Q: The target is the MoaD/ThiS family protein from Xylanibacillus composti.

Target sequence: MKVMFSANGKLREALKGDVELYIEASSCSLHDAIRLVGEQLQPGQRDLLLDEDQHTVHQHILLAVNDEMVTEDEWLRDGDRISVLMPMAGG

Starting minibinder: HREPETAEERRERFLRKLEILREFVEAELEEGEDGEERFDRLFESFLRLLAEQTPDPEEAAFYRRLIETLQEEFHERMAAAEGERRRRRRRRR

A: All structures here, and all verdicts on whether binding rises, falls or holds, are computed rather than measured.

Q: Would you keep or drop a candidate with Phe24→Val + Ala27→Thr in the binder's first helix?

A: Drop it; predicted binding suffers. Val24 still meets target Leu85, but Thr27 only grazes target Met88, which alanine rested against. Binder Glu23 also loses its hydrogen bond to the Met88 backbone. Neither substitution can be blamed alone.

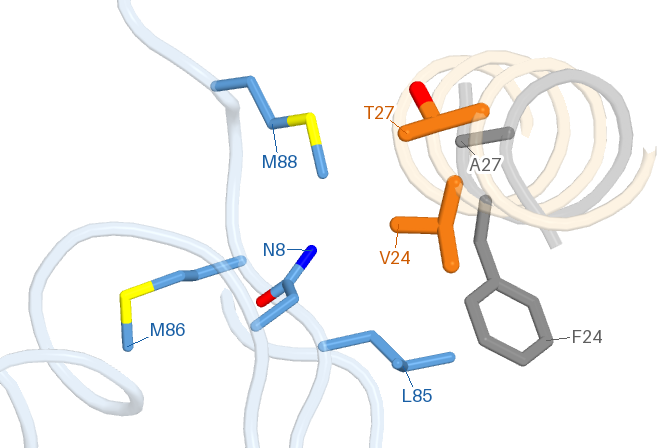
Phe24→Val + Ala27→Thr near target Leu85 and Met88, with old side chains gray, new ones orange and target residues blue. In every panel, a dashed line is a polar contact in that particular model; the text goes by what most predictions agree on, which may be fewer bonds.

Q: If we make Leu21→His + Phe24→Arg + Ser45→Met, do we lose affinity?

A: Yes, predicted affinity falls sharply, and no reliable pose emerges. Polar groups replace hydrophobic ones near target Leu62 and Leu85, while methionine lacks the hydroxyl with which Ser45, in the second helix, can bond to the backbone of target Met69. Any of these could contribute.

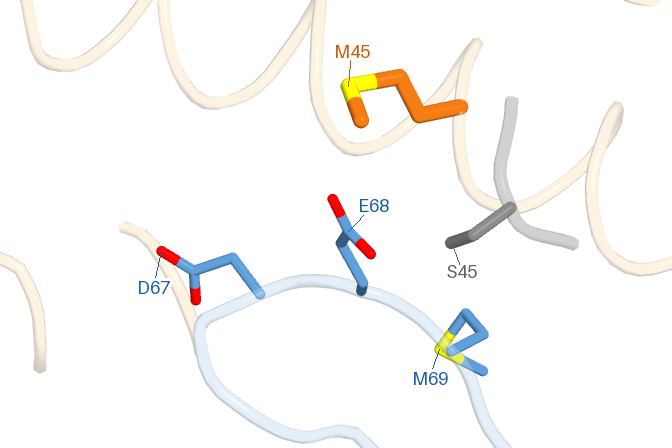
Ser45→Met laid onto the baseline's pose, beside target Asp67, Glu68 and Met69.

Q: Is Leu49→Val, in the second helix, expected to enhance or reduce affinity?

A: It is expected to reduce it. Leucine covers target Met69 and Val70, whereas valine reaches only Met69, suggesting that this position needs the longer side chain.

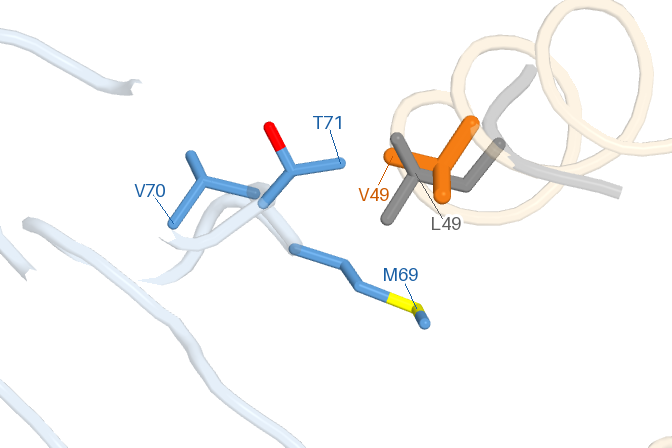
Leu49→Val beside target Met69, Val70 and Thr71.

Q: Where does Arg2→His + Leu21→Phe land relative to the baseline?

A: Below it in the predictions. Binder loop residue 2 loses its faint touch on target Gln59. Phe21 gains packing against target Met69, but binder Glu23 and Ala27 let go of target Met88. The ring may shift the first helix, though its effect is not isolated.

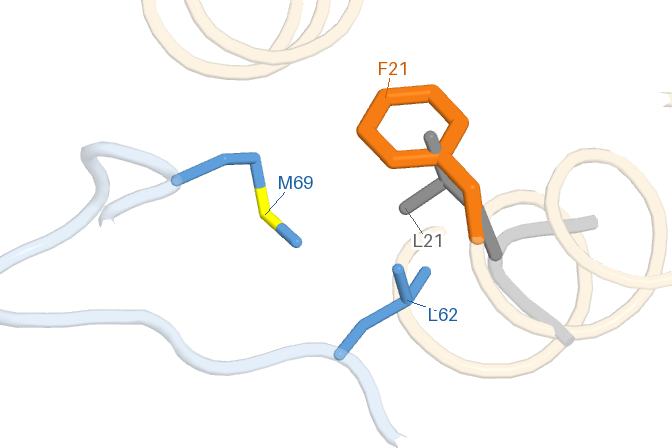
Leu21→Phe beside target Leu62 and Met69.

Q: Might Arg2→Pro + Lys17→Leu be expected to bind more poorly?

A: Yes, poorer binding is expected. In the first helix, Leu17 lies against target His60 and Leu62 just as lysine does, and Pro2 gives up only a marginal contact. The contacts leave this decline largely unexplained.

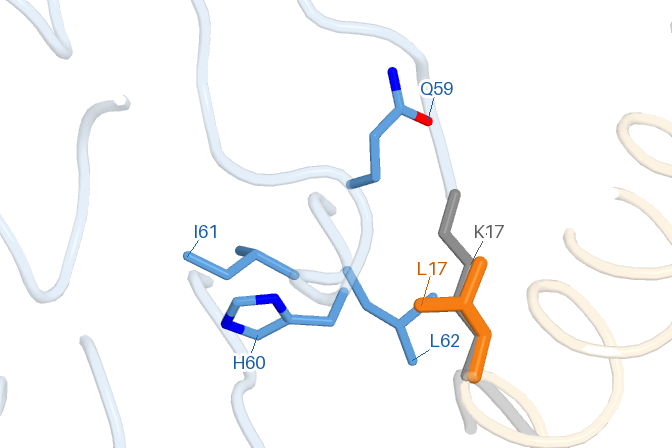
Lys17→Leu beside target His60 and Leu62.

Q: What happens to binding with Ile20→Thr + Leu49→Tyr?

A: Modelled binding weakens. Thr20, in the first helix, retains packing on target Leu62, Leu85, Met86 and Pro87, and hydrogen-bonds to the target's His60 backbone. Tyr49 keeps target Met69 but trades Val70 for Thr71. That trade may be costly, although the pair's effects cannot be separated.

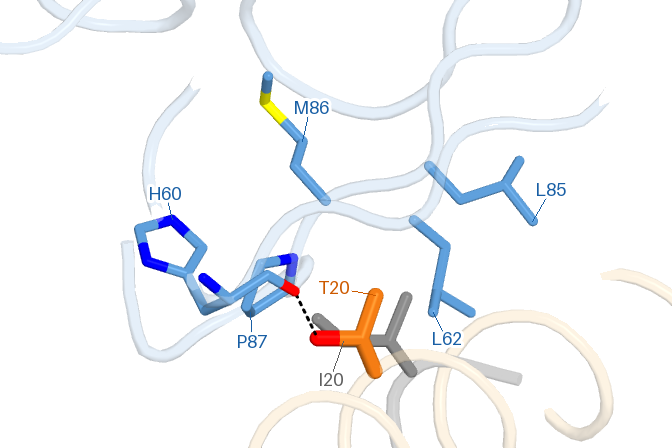
Ile20→Thr among target His60, Leu62, Leu85, Met86 and Pro87.

Q: Would you keep or drop Arg2→Tyr + Leu42→Ala?

A: Drop it; predicted binding suffers badly, with no dependable pose. Leu42, in the second helix, sits against target Asp67 and Met69 and shares a backbone hydrogen bond with Asp67. Alanine could leave a gap there, but Tyr2 may also matter.

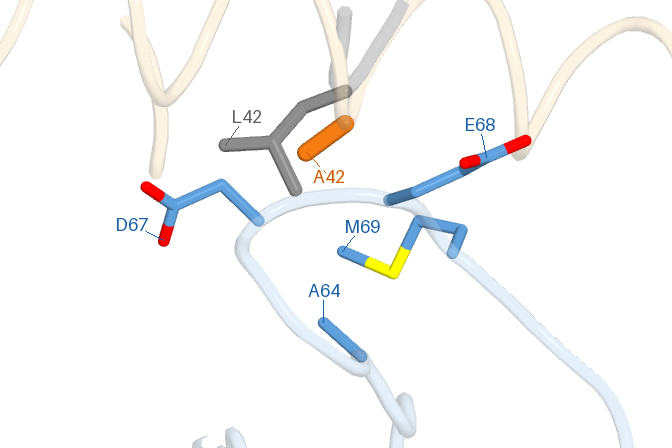
Leu42→Ala near target Ala64, Asp67 and Met69.

Q: Do we lose affinity with Arg2→Tyr + Leu49→Phe?

A: Yes, a large loss is predicted, and the pose is again uncertain. A rigid ring may fit poorly where leucine meets target Met69 and Val70. However, this candidate shares Tyr2 with the previous one, so the ring is not clearly responsible.

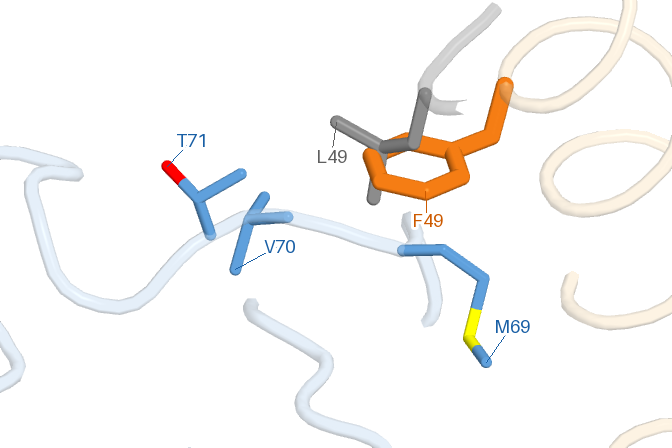
Leu49→Phe near target Met69, Val70 and Thr71.

Q: Should Lys17→Gln + Ile20→Thr enhance or reduce affinity?

A: It is expected to enhance it, and both substitutions enter the baseline. Gln17 preserves lysine's packing on target His60 and Leu62 and adds a hydrogen bond to the target's Gln59 backbone. Thr20 holds target Leu62, Leu85 and Met86 but, unlike isoleucine, misses His60 and Pro87. Glutamine's amide plausibly suits the exposed backbone, though the credit belongs to the pair.

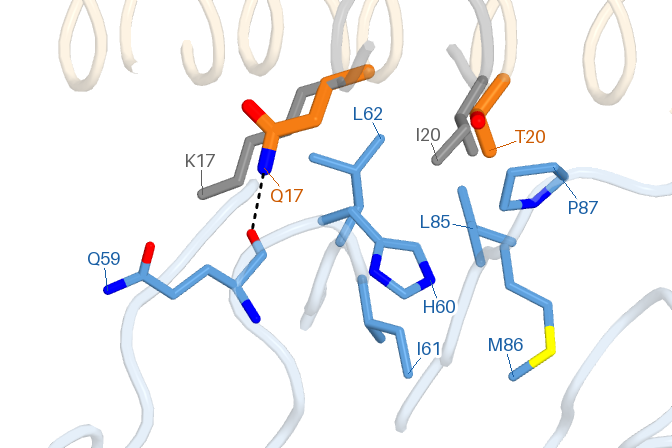
Lys17→Gln + Ile20→Thr near target Gln59, His60, Leu62 and Leu85.

Q: Where does Glu23→Gln + Phe46→Trp + Glu73→Gln land against this baseline?

A: Above it, as computed, so all three carry forward. Gln23 keeps glutamate's packing and backbone hydrogen bond with target Met88. In the second helix, Trp46 contacts target Met69 where phenylalanine contacts target Leu62. Residue 73, in the third helix, has no lasting target contact either way. The source of the gain is unclear.

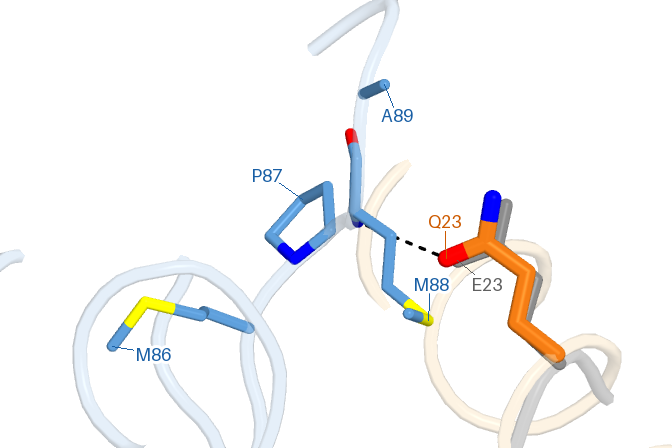
Glu23→Gln beside target Pro87 and Met88.

Q: Might Arg16→Ile + Thr20→Lys + Phe24→Ile bind more poorly?

A: Yes, far poorer binding is expected, with no trustworthy pose. These first-helix positions face target His60, Leu62, Leu85 and Met86. Pushing a long, charged lysine into threonine's largely hydrophobic site is one plausible cause, but the other substitutions may contribute.

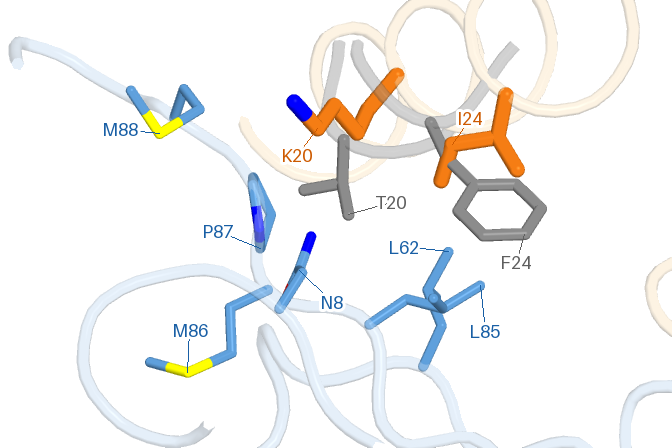
Thr20→Lys + Phe24→Ile near target Leu62, Leu85 and Met86.

Q: What happens if we go with Arg2→Glu + Glu5→Thr?

A: Predicted binding gets weaker. In the binder's opening loop, Arg2 and Glu5 merely brush target Thr56 and Gln59, respectively, and neither replacement holds a contact. Such faint touches explain little.

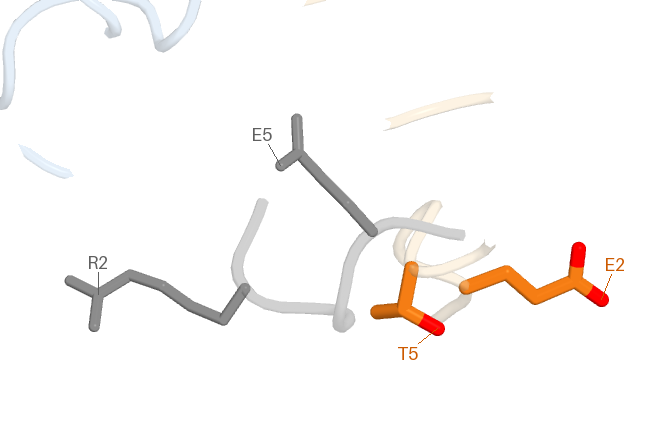
Arg2→Glu + Glu5→Thr, with the old binder laid onto the new pose and no target residue close enough to draw.

Q: Keep or drop Arg16→Ala on its own?

A: Drop it; computed binding suffers. Arginine lies against target His60, whereas alanine only skims target Pro87. A long side chain seems necessary to reach the histidine.

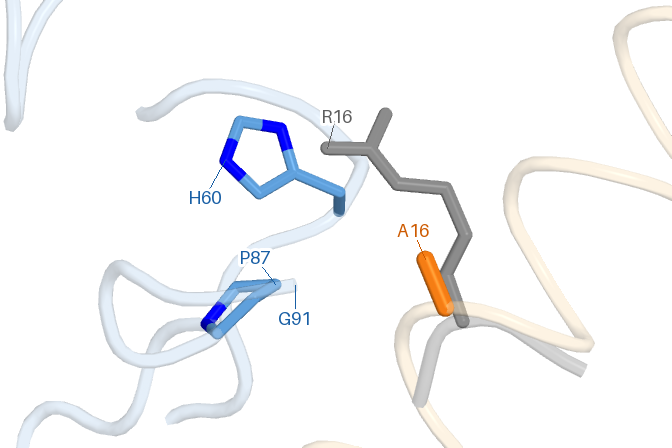
Arg16→Ala near target His60 and Pro87.

Q: If we make only Arg2→Ala, do we lose affinity?

A: Yes, predicted affinity falls, although only a glancing contact with target Thr56 disappears. The contacts do not explain why, but this result cautions against blaming the accompanying substitutions in earlier candidates that replace Arg2.

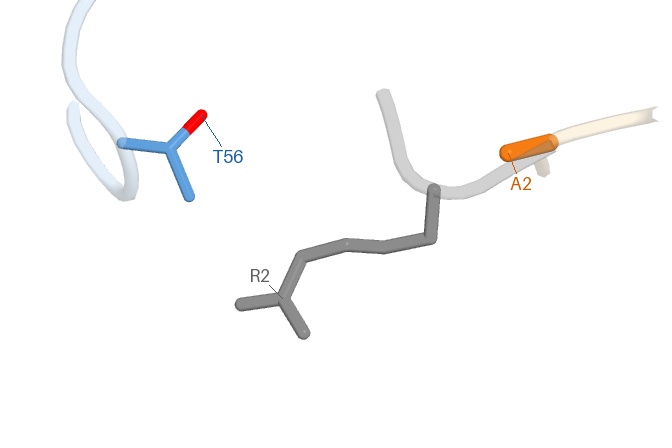
Arg2→Ala near target Thr56.

Q: Is Phe24→Val alone expected to enhance or reduce affinity?

A: It is expected to enhance it, and Val24 joins the baseline. Valine keeps the contact with target Leu85. Meanwhile, binder Thr20 hydrogen-bonds to the target's His60 backbone, binder Trp46 reaches target Leu62, and binder Arg48 forms a salt bridge with target Glu68. The smaller side chain may let both helices settle. The first candidate also has Val24, but with Thr27 and a different background, either of which could explain the contrast.

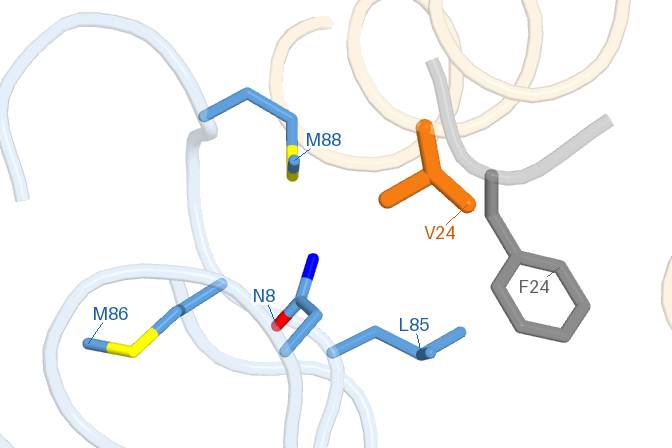
Phe24→Val near target Leu85, Met86 and Met88.

Q: Where does Gln17→Asn land relative to the baseline?

A: Below it, by prediction. Asparagine still touches target His60 and Leu62 but loses glutamine's hydrogen bonds to the backbone of target Gln59 and Ile61. The amide is the same, so the shorter chain probably cannot reach.

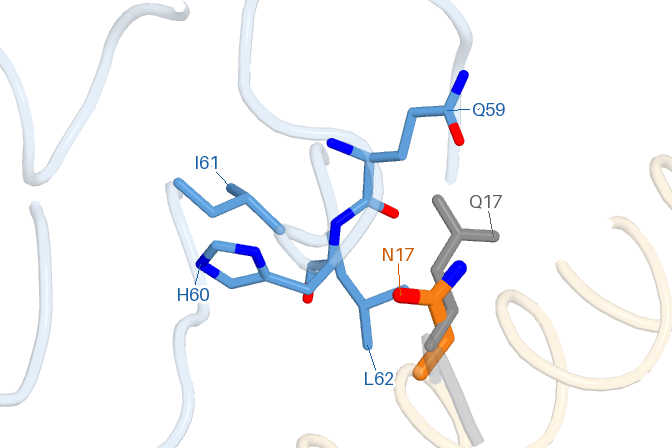
Gln17→Asn beside target Gln59, His60, Ile61 and Leu62.

Q: Might Ser45→Ala bind more poorly?

A: Yes, much poorer binding is expected. Alanine still touches target Met69 but loses the hydrogen bond to its backbone and the packing on target Glu68. Binder Arg38 and Arg41 also stop packing against target Asp67. Since only a hydroxyl is removed, that group appears to anchor the second helix.

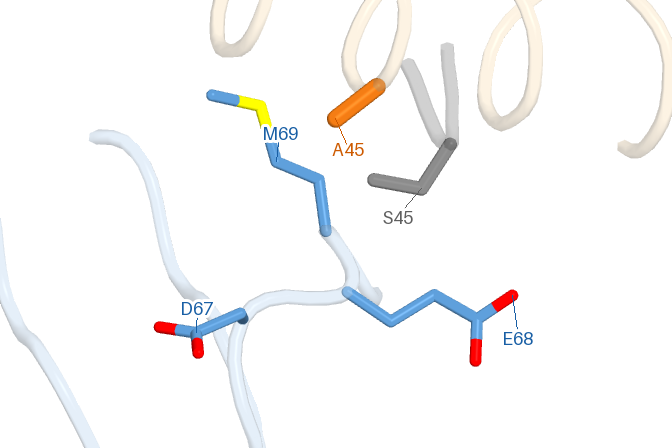
Ser45→Ala beside target Asp67, Glu68 and Met69.

Q: What happens to binding with Arg38→His + Arg41→Lys + Leu42→Phe?

A: It weakens in the prediction. His38 replaces the salt bridge to target Asp67 with a hydrogen bond, while Lys41 keeps arginine's packing there. Phe42 retains target Met69 and reaches target Ala64 and Leu85, but loses both packing and the backbone bond with Asp67. A looser hold on that aspartate may outweigh the new hydrophobic contacts.

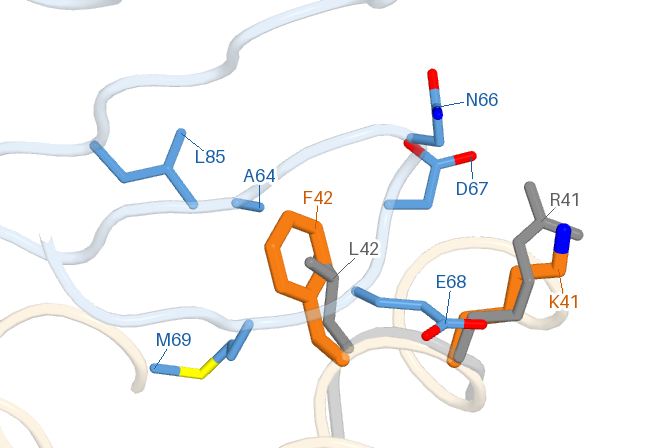
Arg41→Lys + Leu42→Phe near target Ala64, Asp67, Met69 and Leu85.

Q: Which design is best overall?

A: The one carrying Lys17→Gln + Ile20→Thr + Glu23→Gln + Phe24→Val + Phe46→Trp + Glu73→Gln. It is predicted to bind far better than the start, with a confidently modelled interface.

Final sequence: HREPETAEERRERFLRQLETLRQVVEAELEEGEDGEERFDRLFESWLRLLAEQTPDPEEAAFYRRLIETLQEQFHERMAAAEGERRRRRRRRR

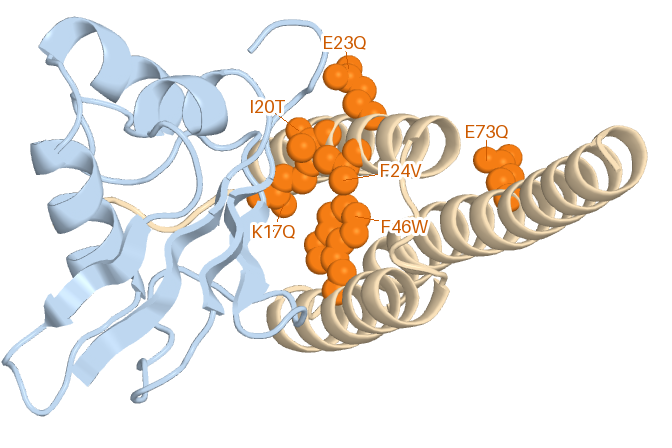
The final complex, with the target pale blue, the binder pale orange and side chains that differ from the start as orange spheres.

Q: What does this target want from a binder?

A: The predictions favor hydrophobic packing bordered by hydrogen bonds to the target's loop backbone. On the binder's first helix, that means a long Arg16 against target His60, Gln17 reaching the backbone of target Gln59 and Ile61, and Thr20 bonding to that of His60. Compact Val24 covers target Leu85, while Gln23 and small Ala27 meet target Met88.

On the second helix, they favor Ser45's hydroxyl at the backbone of target Met69, with binder Leu21, Leu42, Trp46 and Leu49 gathered around that methionine. Positively charged Arg38 and Arg48 pair with target Asp67 and Glu68.

They disfavor shortening binder residues 16, 17 or 49, removing the Ser45 hydroxyl, and replacing Arg2, whose role remains unexplained. Charged side chains at 20 or 24 and aromatic rings at 21, 42 or 49 also look risky, though that evidence comes only from combined substitutions.